# Mutating a minibinder against a Sellimonas pyocin knob protein

The target was a pyocin knob domain-containing protein from Sellimonas, possibly just one domain of it.

Target sequence: MYGGTEIPKNSDMNSYNKFGNYYCPTNSAALTLKNAPFTEAFTMTVEAAAGIPDKYQGQIYRRLGDGAIAYRYYSNDGSRWLDYVYFVGKSSLTN

Starting minibinder: HNYSSASNMRDVLDRLERMREWLRNEPLSPAQRRQARRLARALRRARRRFERGASPAAVRQVRRVADAYRAFFVRVVP

Modelled complex:
Amino acid sequence: MYGGTEIPKNSDMNSYNKFGNYYCPTNSAALTLKNAPFTEAFTMTVEAAAGIPDKYQGQIYRRLGDGAIAYRYYSNDGSRWLDYVYFVGKSSLTN
Amino acid sequence: HNYSSASNMRDVLDRLERMREWLRNEPLSPAQRRQARRLARALRRARRRFERGASPAAVRQVRRVADAYRAFFVRVVP
């Protein structure tokens, strides 16, 4: 069982502004989402600055397959979500 | 010289292609399979038209196909 709250299919990620842990468990479910940074399964955390849960939210996504990260923050003037910033995980062939 | 709406439409088309790939292996009813084939043809036409030029008409066609494809995909995905 995944920790956190499942994101229903067809959800809009712009609506996820409440502090918490969320997940999208399958690639097909991820494909149905609006405004999501990935087309593959992911976990996502909403954080808020200074403990004010409805202001200055950030969305941090981690793609389950490879650990790629996408991040966006709600603008400082409170008007919109900023564009996603992507960080693709580096792989190491140490094994 | 590129337009930002053209970039966004390319992302839309790529997502639709991934939906099409997923559906190929889905156990669909005969009616659903026919609809999936119609949508796949519409997607190919919209992509080809958009790749020839991102005119307002091509963008509208991609939008129509995307709306129809998404509605169908949401109904099929559990």
């Amino acid at each position: 069982m995944y920790g956190g709250t499942e994101i229903p299919k067809n959800s809009d990620m712009n609506s996820y502004n409440k502090f918490g842990n969320y997940y999208c468990p399958t690639n097909s479910a991820a494909l149905t989402l609006k405004n999501a940074p990935f087309t593959e399964a992911f976990t996502m955390t909403v954080e808020a600055a200074a403990g004010i849960p409805d202001k200055y939210q950030g969305q941090i996504y981690r793609r389950l397959g490879d650990g790629a990260i996408a991040y966006r923050y709600y603008s400082n003037d409170g008007s919109r979500w900023l564009d996603y910033v992507y960080f693709v995980g580096k792989s190491s062939l140490t094994n | 010289h590129n337009y930002s709406s053209a970039s966004n439409m390319r992302d839309v088309l790529d997502r639709l292609e991934r939906m099409r790939e997923w559906l190929r292996n889905e156990p669909l009813s005969p009616a659903q399979r026919r609809q999936a084939r119609r949508l796949a043809r519409a997607l190919r036409r919209a992509r080809r038209r958009f790749e020839r030029g991102a005119s307002p008409a091509a963008v509208r066609q991609v939008r129509r196909v995307a709306d129809a494809y998404r509605a169908f995909f949401v109904r099929v995905v559990p």

The site centred on a target helix carrying Ser28, Ala30, Leu31 and Thr32, flanked by target loops bearing Lys9, Asn10, Lys34 and Thr39. The 78-residue binder met it with its first helix (Arg15, Arg18, Met19, Trp22), its third helix (Arg70, Phe73, Val74) and Val77 in its tail.

Nothing here was measured: all structures and outcomes were computed. Each design was made from, and compared with, the current lead, meaning the best design up to that point. Below, residues belong to the binder unless marked as the target's.

## Design 1: histidine in place of Arg15, Arg70 and Val74, glutamine in place of Val77

Predicted binding was greatly reduced, and the starting design remained the current lead. Arg15 had hydrogen-bonded to the backbone of target Ala30 and Leu31, Arg70 to target Asn10 and Thr32, and both valines, through their own backbones, to target Lys9. The mutant could not be placed reliably. Histidine is shorter than arginine and usually uncharged, so it may have missed those partners, but no mutation was tested alone.

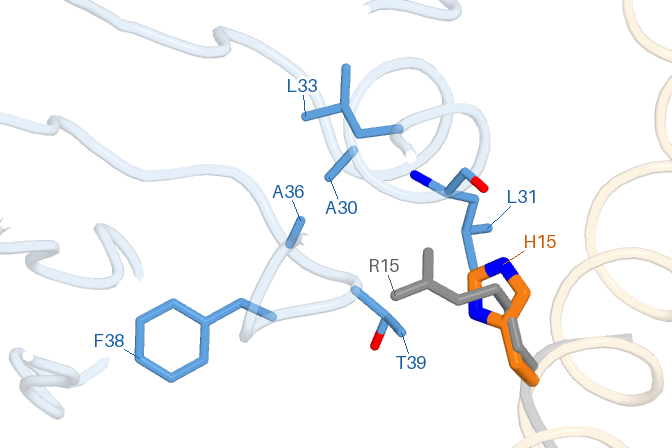
Histidine in place of Arg15, overlaid on the earlier pose near target Ala30, Leu31 and Thr39, with the old side chain gray, the new one orange and target residues blue. In every panel, a dashed line is a polar contact in that particular model; the text goes by what most predictions agree on, which may be fewer bonds.

## Design 2: glutamate in place of Asn8, tryptophan in place of Asp14, aspartate in place of Glu17

Predicted binding improved, making this the current lead. None of these first-helix positions had made a steady contact. Now Glu8 grazed target Asn35 and Trp14 brushed target Thr39, while Asp17 stayed clear. Arg15 exchanged its backbone bond to target Leu31 for one to target Phe38. Arg18 stopped packing against target Thr39, and Val74 traded its bond to target Lys9 for packing. A small shift in seating may have mattered more than the faint new contacts.

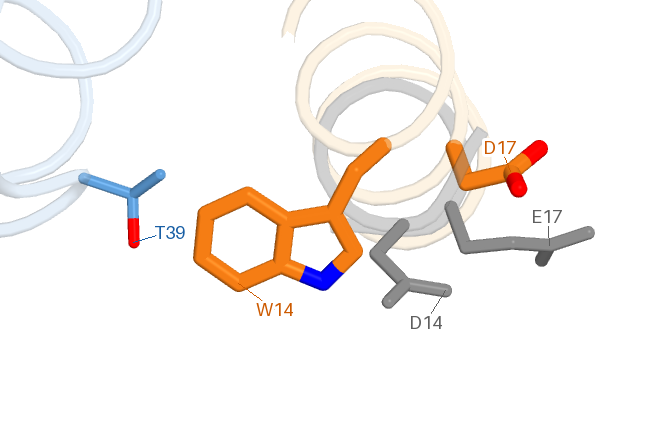
Tryptophan in place of Asp14 and aspartate in place of Glu17, with target Thr39.

## Design 3: leucine in place of Asp11, arginine in place of Gln35, threonine in place of Val74

This design was superior by the score and became the current lead. Asp11 had lacked a steady partner, whereas Leu11 lay against target Asn35 and Tyr84, plausibly because a nonpolar side chain is cheaper to bury than a charge. Val74 had rested on target Lys9 and Thr32; threonine, similar in shape but bearing a hydroxyl, hydrogen-bonded to target Asn10. Position 35, in the second helix, stayed off the interface.

Ser7 also gained a hydrogen bond to target Asp83, and Arg15 one to the backbone of target Leu33, while Val77 lost its bond to target Lys9. The credit could not be divided.

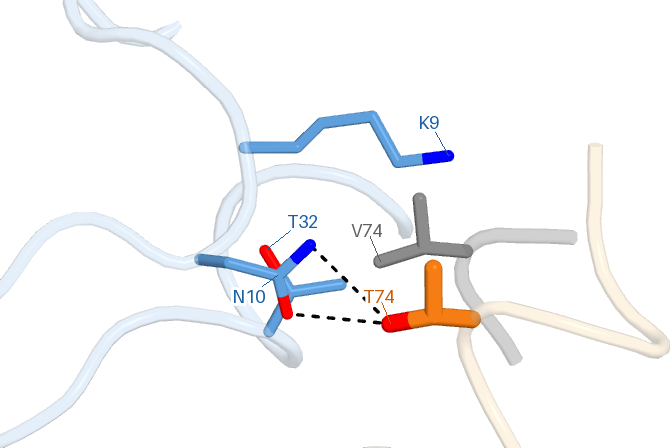
Threonine in place of Val74, with target Lys9, Asn10 and Thr32.

## Design 4: methionine in place of Ser4, serine in place of Trp22, lysine in place of Val59, glutamate in place of Arg63

Predicted binding improved, and all four mutations entered the current lead. Trp22 had covered target Asn27, Ser28 and Leu31, whereas the small serine only skimmed that leucine. The other positions made no steady contact before or after. The contacts did not explain the gain, though they suggested that the large ring was dispensable.

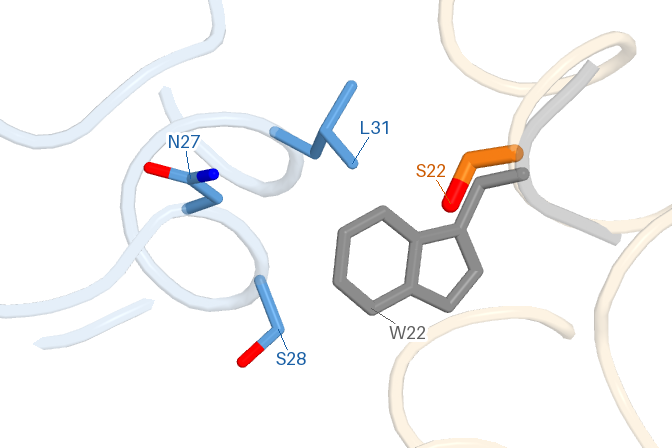
Serine in place of Trp22, with target Asn27, Ser28 and Leu31.

## Design 5: alanine in place of Met9, threonine in place of Val12, aspartate in place of Gly53

By the score, this design was superior, and it took over as the current lead. None of these positions steadily touched the target in either form. Elsewhere, Glu8 gained a hydrogen bond to target Asn14, and Arg15 packed against target Thr39. Any benefit was presumably indirect, perhaps through how the first helix sat.

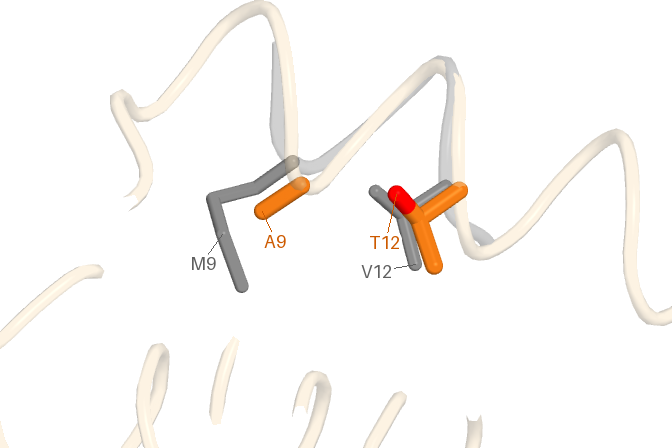
Alanine in place of Met9 and threonine in place of Val12, with no target residue close enough to draw.

## Design 6: methionine in place of Arg15, aspartate in place of Ala57, tyrosine in place of Val77, alanine in place of Pro78

Predicted binding was sharply reduced, with no dependable pose. In the current lead, Arg15 hydrogen-bonded to the backbone of target Ala30, Leu33, Ala36 and Phe38. Arginine's guanidinium group can donate to several carbonyl oxygens at once, which methionine cannot do. That loss was the likeliest cause, since Ala57 had made no steady contact and the two tail residues only marginal ones.

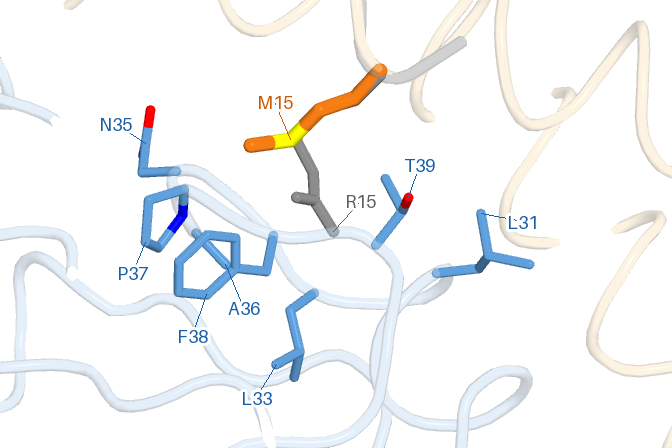
Methionine in place of Arg15, overlaid on the earlier pose near target Leu33, Ala36 and Phe38.

## Design 7: isoleucine in place of Leu11, serine in place of Met19, alanine in place of Arg70

The result was far inferior by the score, and its placement was uncertain. Isoleucine branches nearer the backbone than leucine and may have fitted target Asn35 and Tyr84 poorly. The other mutations shortened side chains that had lain against target Leu31 (Met19) and target Thr32 and Lys34 (Arg70). Removing the like charges of Arg70 and target Lys34 did not rescue the combination.

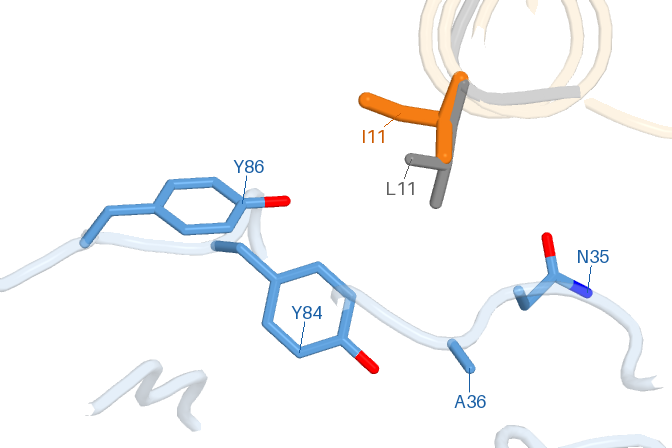
Isoleucine in place of Leu11, overlaid on the earlier pose near target Asn35 and Tyr84.

## Design 8: isoleucine in place of Leu11, leucine in place of Arg15, glutamate in place of Asp67, aspartate in place of Pro78

Predicted binding was much reduced, and no trustworthy complex emerged. Asp67 and Pro78 had only brushed target Lys34 and Lys9, respectively. More probably, the harm came from leucine's inability to make Arg15's hydrogen bonds, from the altered shape at position 11, or both.

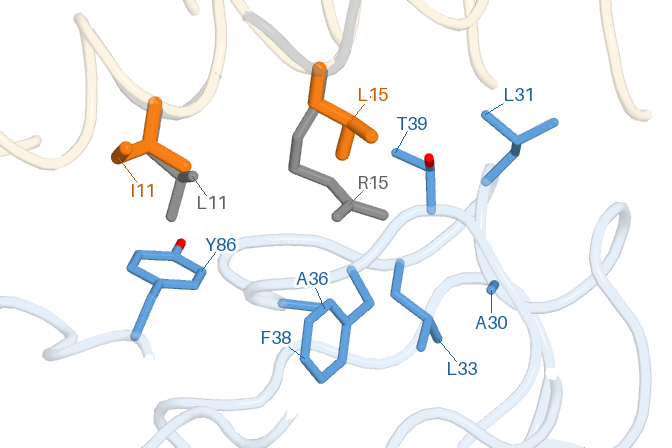
Leucine in place of Arg15 and isoleucine in place of Leu11, overlaid on the earlier pose near target Leu33, Ala36 and Phe38.

## Design 9: glutamine in place of Ser7, threonine in place of Leu11, tyrosine in place of Met19

This design proved far inferior by the score and had no reliable pose, although Arg15 was kept. Glutamine may have been too long to reproduce Ser7's bond to target Asp83. Threonine offered less nonpolar surface than Leu11, and a rigid tyrosine may have suited target Leu31 less well than flexible methionine.

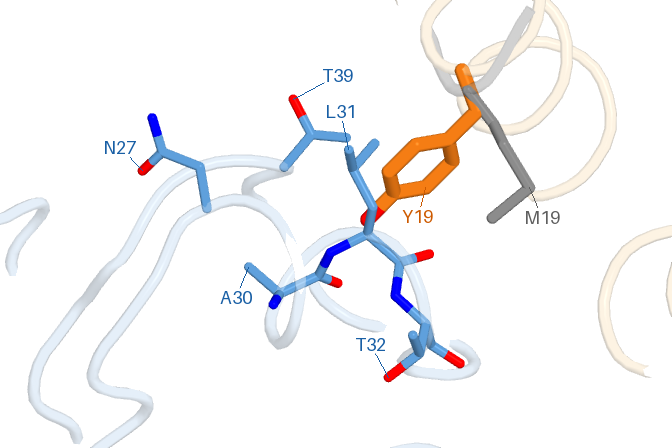
Tyrosine in place of Met19, overlaid on the earlier pose near target Ala30, Leu31 and Thr32.

## Design 10: glycine in place of Leu11, methionine in place of Arg15 and Phe73

A large reduction in predicted binding followed, leaving the pose unresolved. Glycine removed Leu11's side chain and tends to destabilize helices. The methionines replaced Arg15's hydrogen-bond donors and the Phe73 ring that had rested on target Ser28, Leu31 and Thr32. Any of these losses might have sufficed.

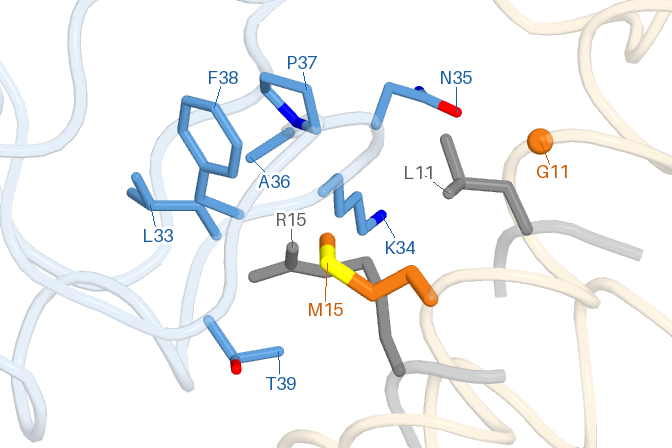
Methionine in place of Arg15 and glycine in place of Leu11, with target Leu33, Asn35, Ala36 and Phe38.

## Design 11: lysine in place of Arg15 and Arg70, isoleucine in place of Arg18

Predicted binding was heavily reduced, and the binder could not be positioned with confidence. Lysine kept the charge, but its single amino group cannot span carbonyls as guanidinium does. Charge alone therefore seemed insufficient, although the loss of Arg18's packing on target Thr39 could also have been responsible.

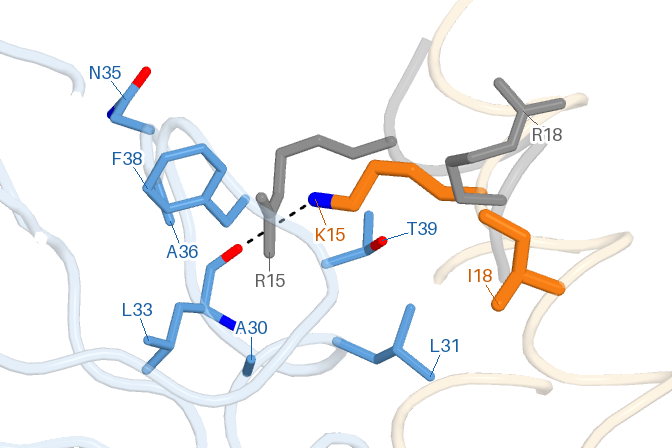
Lysine in place of Arg15 and isoleucine in place of Arg18, with target Ala30, Leu33, Phe38 and Thr39.

## Design 12: glutamine in place of Leu11, tryptophan in place of Arg18, leucine in place of Arg70 and Phe73

By the score this was far inferior, with no credible placement. Glutamine made position 11 polar, tryptophan added bulk where Arg18 had met target Thr39, and the leucines replaced both side chains lying on target Thr32. Extra hydrophobicity apparently could not substitute for fit.

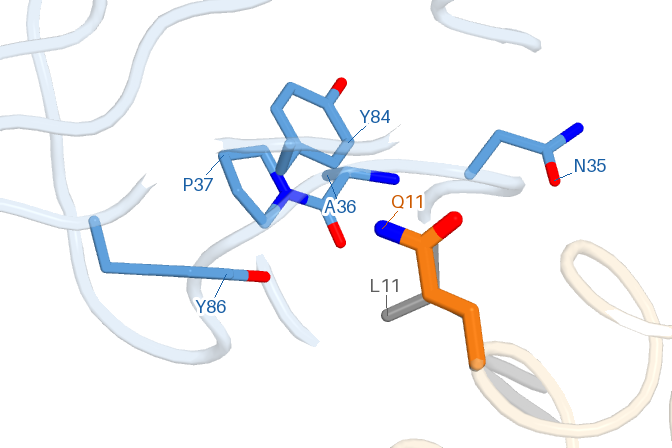
Glutamine in place of Leu11, overlaid on the earlier pose near target Asn35 and Tyr84.

## Design 13: aspartate in place of Glu8, serine in place of Arg15, tyrosine in place of Arg70, leucine in place of Phe73

Predicted binding was greatly reduced, and the complex was too uncertain to interpret. Serine was probably too short to bridge Arg15's backbone partners, and aspartate may have fallen short of target Asn14. The third helix's packing on target Thr32 was put at risk too.

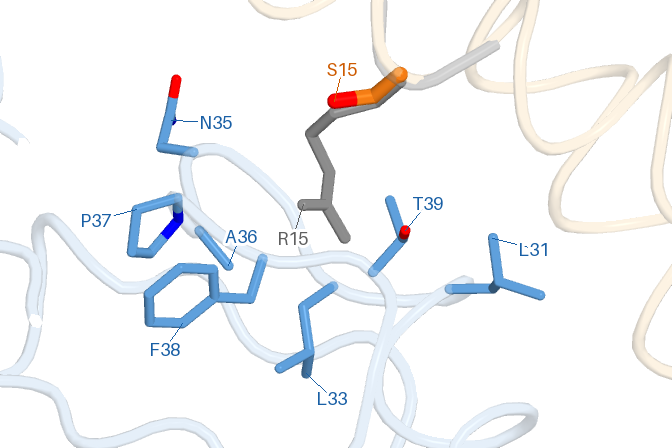
Serine in place of Arg15, overlaid on the earlier pose near target Leu33, Ala36 and Phe38.

## Design 14: threonine in place of Trp14, methionine in place of Arg15, glutamine in place of Val77

These mutations sharply reduced predicted binding and left no firm pose. Trp14 and Arg15 had both leaned on target Thr39, while Val77 had been peripheral. Methionine at 15 had now fared badly with different companions, which strengthened the inference that arginine's hydrogen bonds mattered.

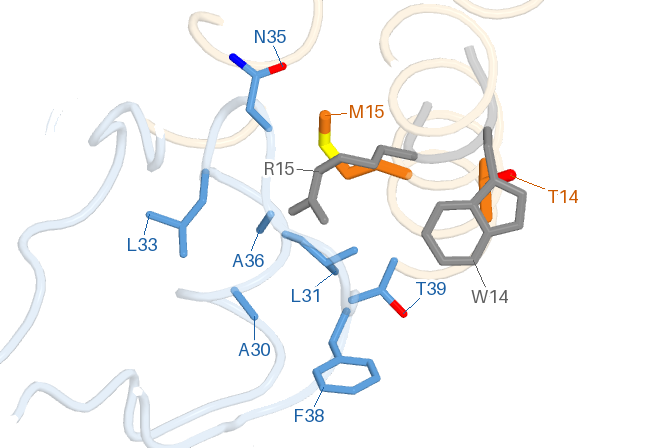
Methionine in place of Arg15 and threonine in place of Trp14, with target Ala36, Phe38 and Thr39.

## Design 15: lysine in place of Glu8, tyrosine in place of Leu11, glutamine in place of Phe73

The design came out far inferior by the score, without a convincing pose. Lysine reversed the charge facing target Asn14, tyrosine may have crowded Leu11's spot beside target Asn35, and glutamine put a polar group where Phe73 had met target Leu31.

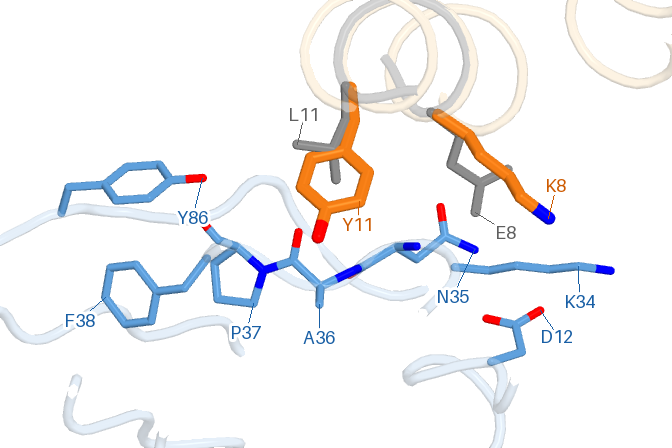
Tyrosine in place of Leu11 and lysine in place of Glu8, overlaid on the earlier pose near target Asp12, Lys34 and Asn35.

## Design 16: alanine in place of Glu8, glutamate in place of Arg15, lysine in place of Arg70

Predicted binding was much reduced, and no placement could be trusted. Glutamate at 15 would present a negative charge to the target's carbonyl oxygens, a likely mismatch. Alanine could not keep Glu8's bond to target Asn14, and lysine's effect at 70 could not be separated out.

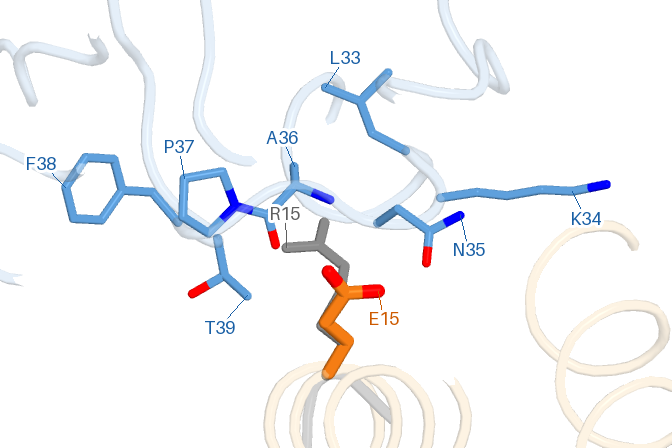
Glutamate in place of Arg15, overlaid on the earlier pose near target Leu33, Ala36 and Phe38.

## Design 17: tyrosine in place of Ser5, asparagine in place of Glu8, alanine in place of Glu63

This design was far inferior by the score, so the current lead stood. Ser5 had made no steady contact, and Tyr5 merely grazed target Lys34 and Asn35. Asn8 bonded to target Asn35 instead of target Asn14, and Ser7 lost its bond to target Asp83. Position 63 stayed off the interface. A shift at the start of the first helix may have contributed, though these changes did not fully explain so large a drop.

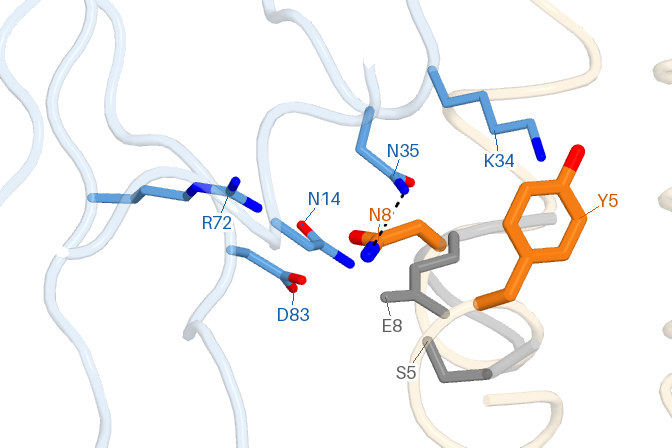
Asparagine in place of Glu8 and tyrosine in place of Ser5, with target Asn14, Lys34, Asn35 and Asp83.

## What the target asks of a binder

Design 5 was the best overall, carrying the mutations of designs 2 through 5. It was far superior to the start by the score, and its interface was predicted with confidence.

Final sequence: HNYMSASEARLTLWRLDRMRESLRNEPLSPAQRRRARRLARALRRARRRFERDASPAAKRQVERVADAYRAFFTRVVP

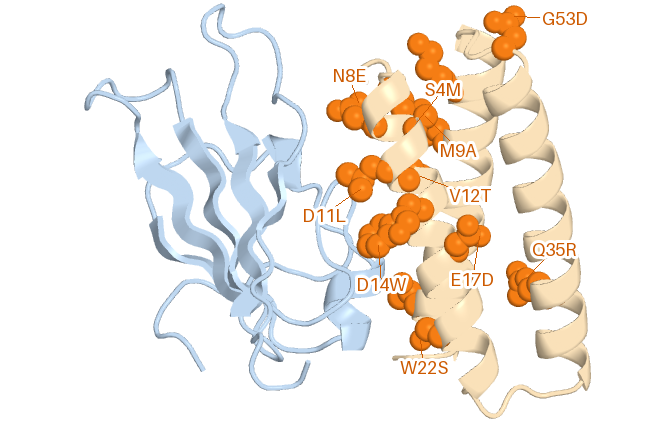
The final complex, with the target pale blue, the binder pale orange and side chains that differ from the start as orange spheres.

The predictions favor arginine at 15, donating hydrogen bonds to the backbone of target Ala30, Leu33, Ala36 and Phe38. They favor nonpolar packing around it: Leu11 on target Asn35 and Tyr84, Met19 on target Leu31, and Phe73 on target Ser28, Leu31 and Thr32. Trp14 and Arg18 lay against target Thr39, and Arg70 against target Thr32 and Lys34, despite the like charge. Polar side chains suited the edges, with Ser7 bonding to target Asp83, Glu8 to target Asn14 and Thr74 to target Asn10. Bulk at 22 appeared unnecessary.

The predictions argue against replacing Arg15, Leu11, Arg70 or Phe73, even with similar residues, and against disturbing Ser7 and Glu8. Because mutations always came in groups, each of these preferences remains an inference.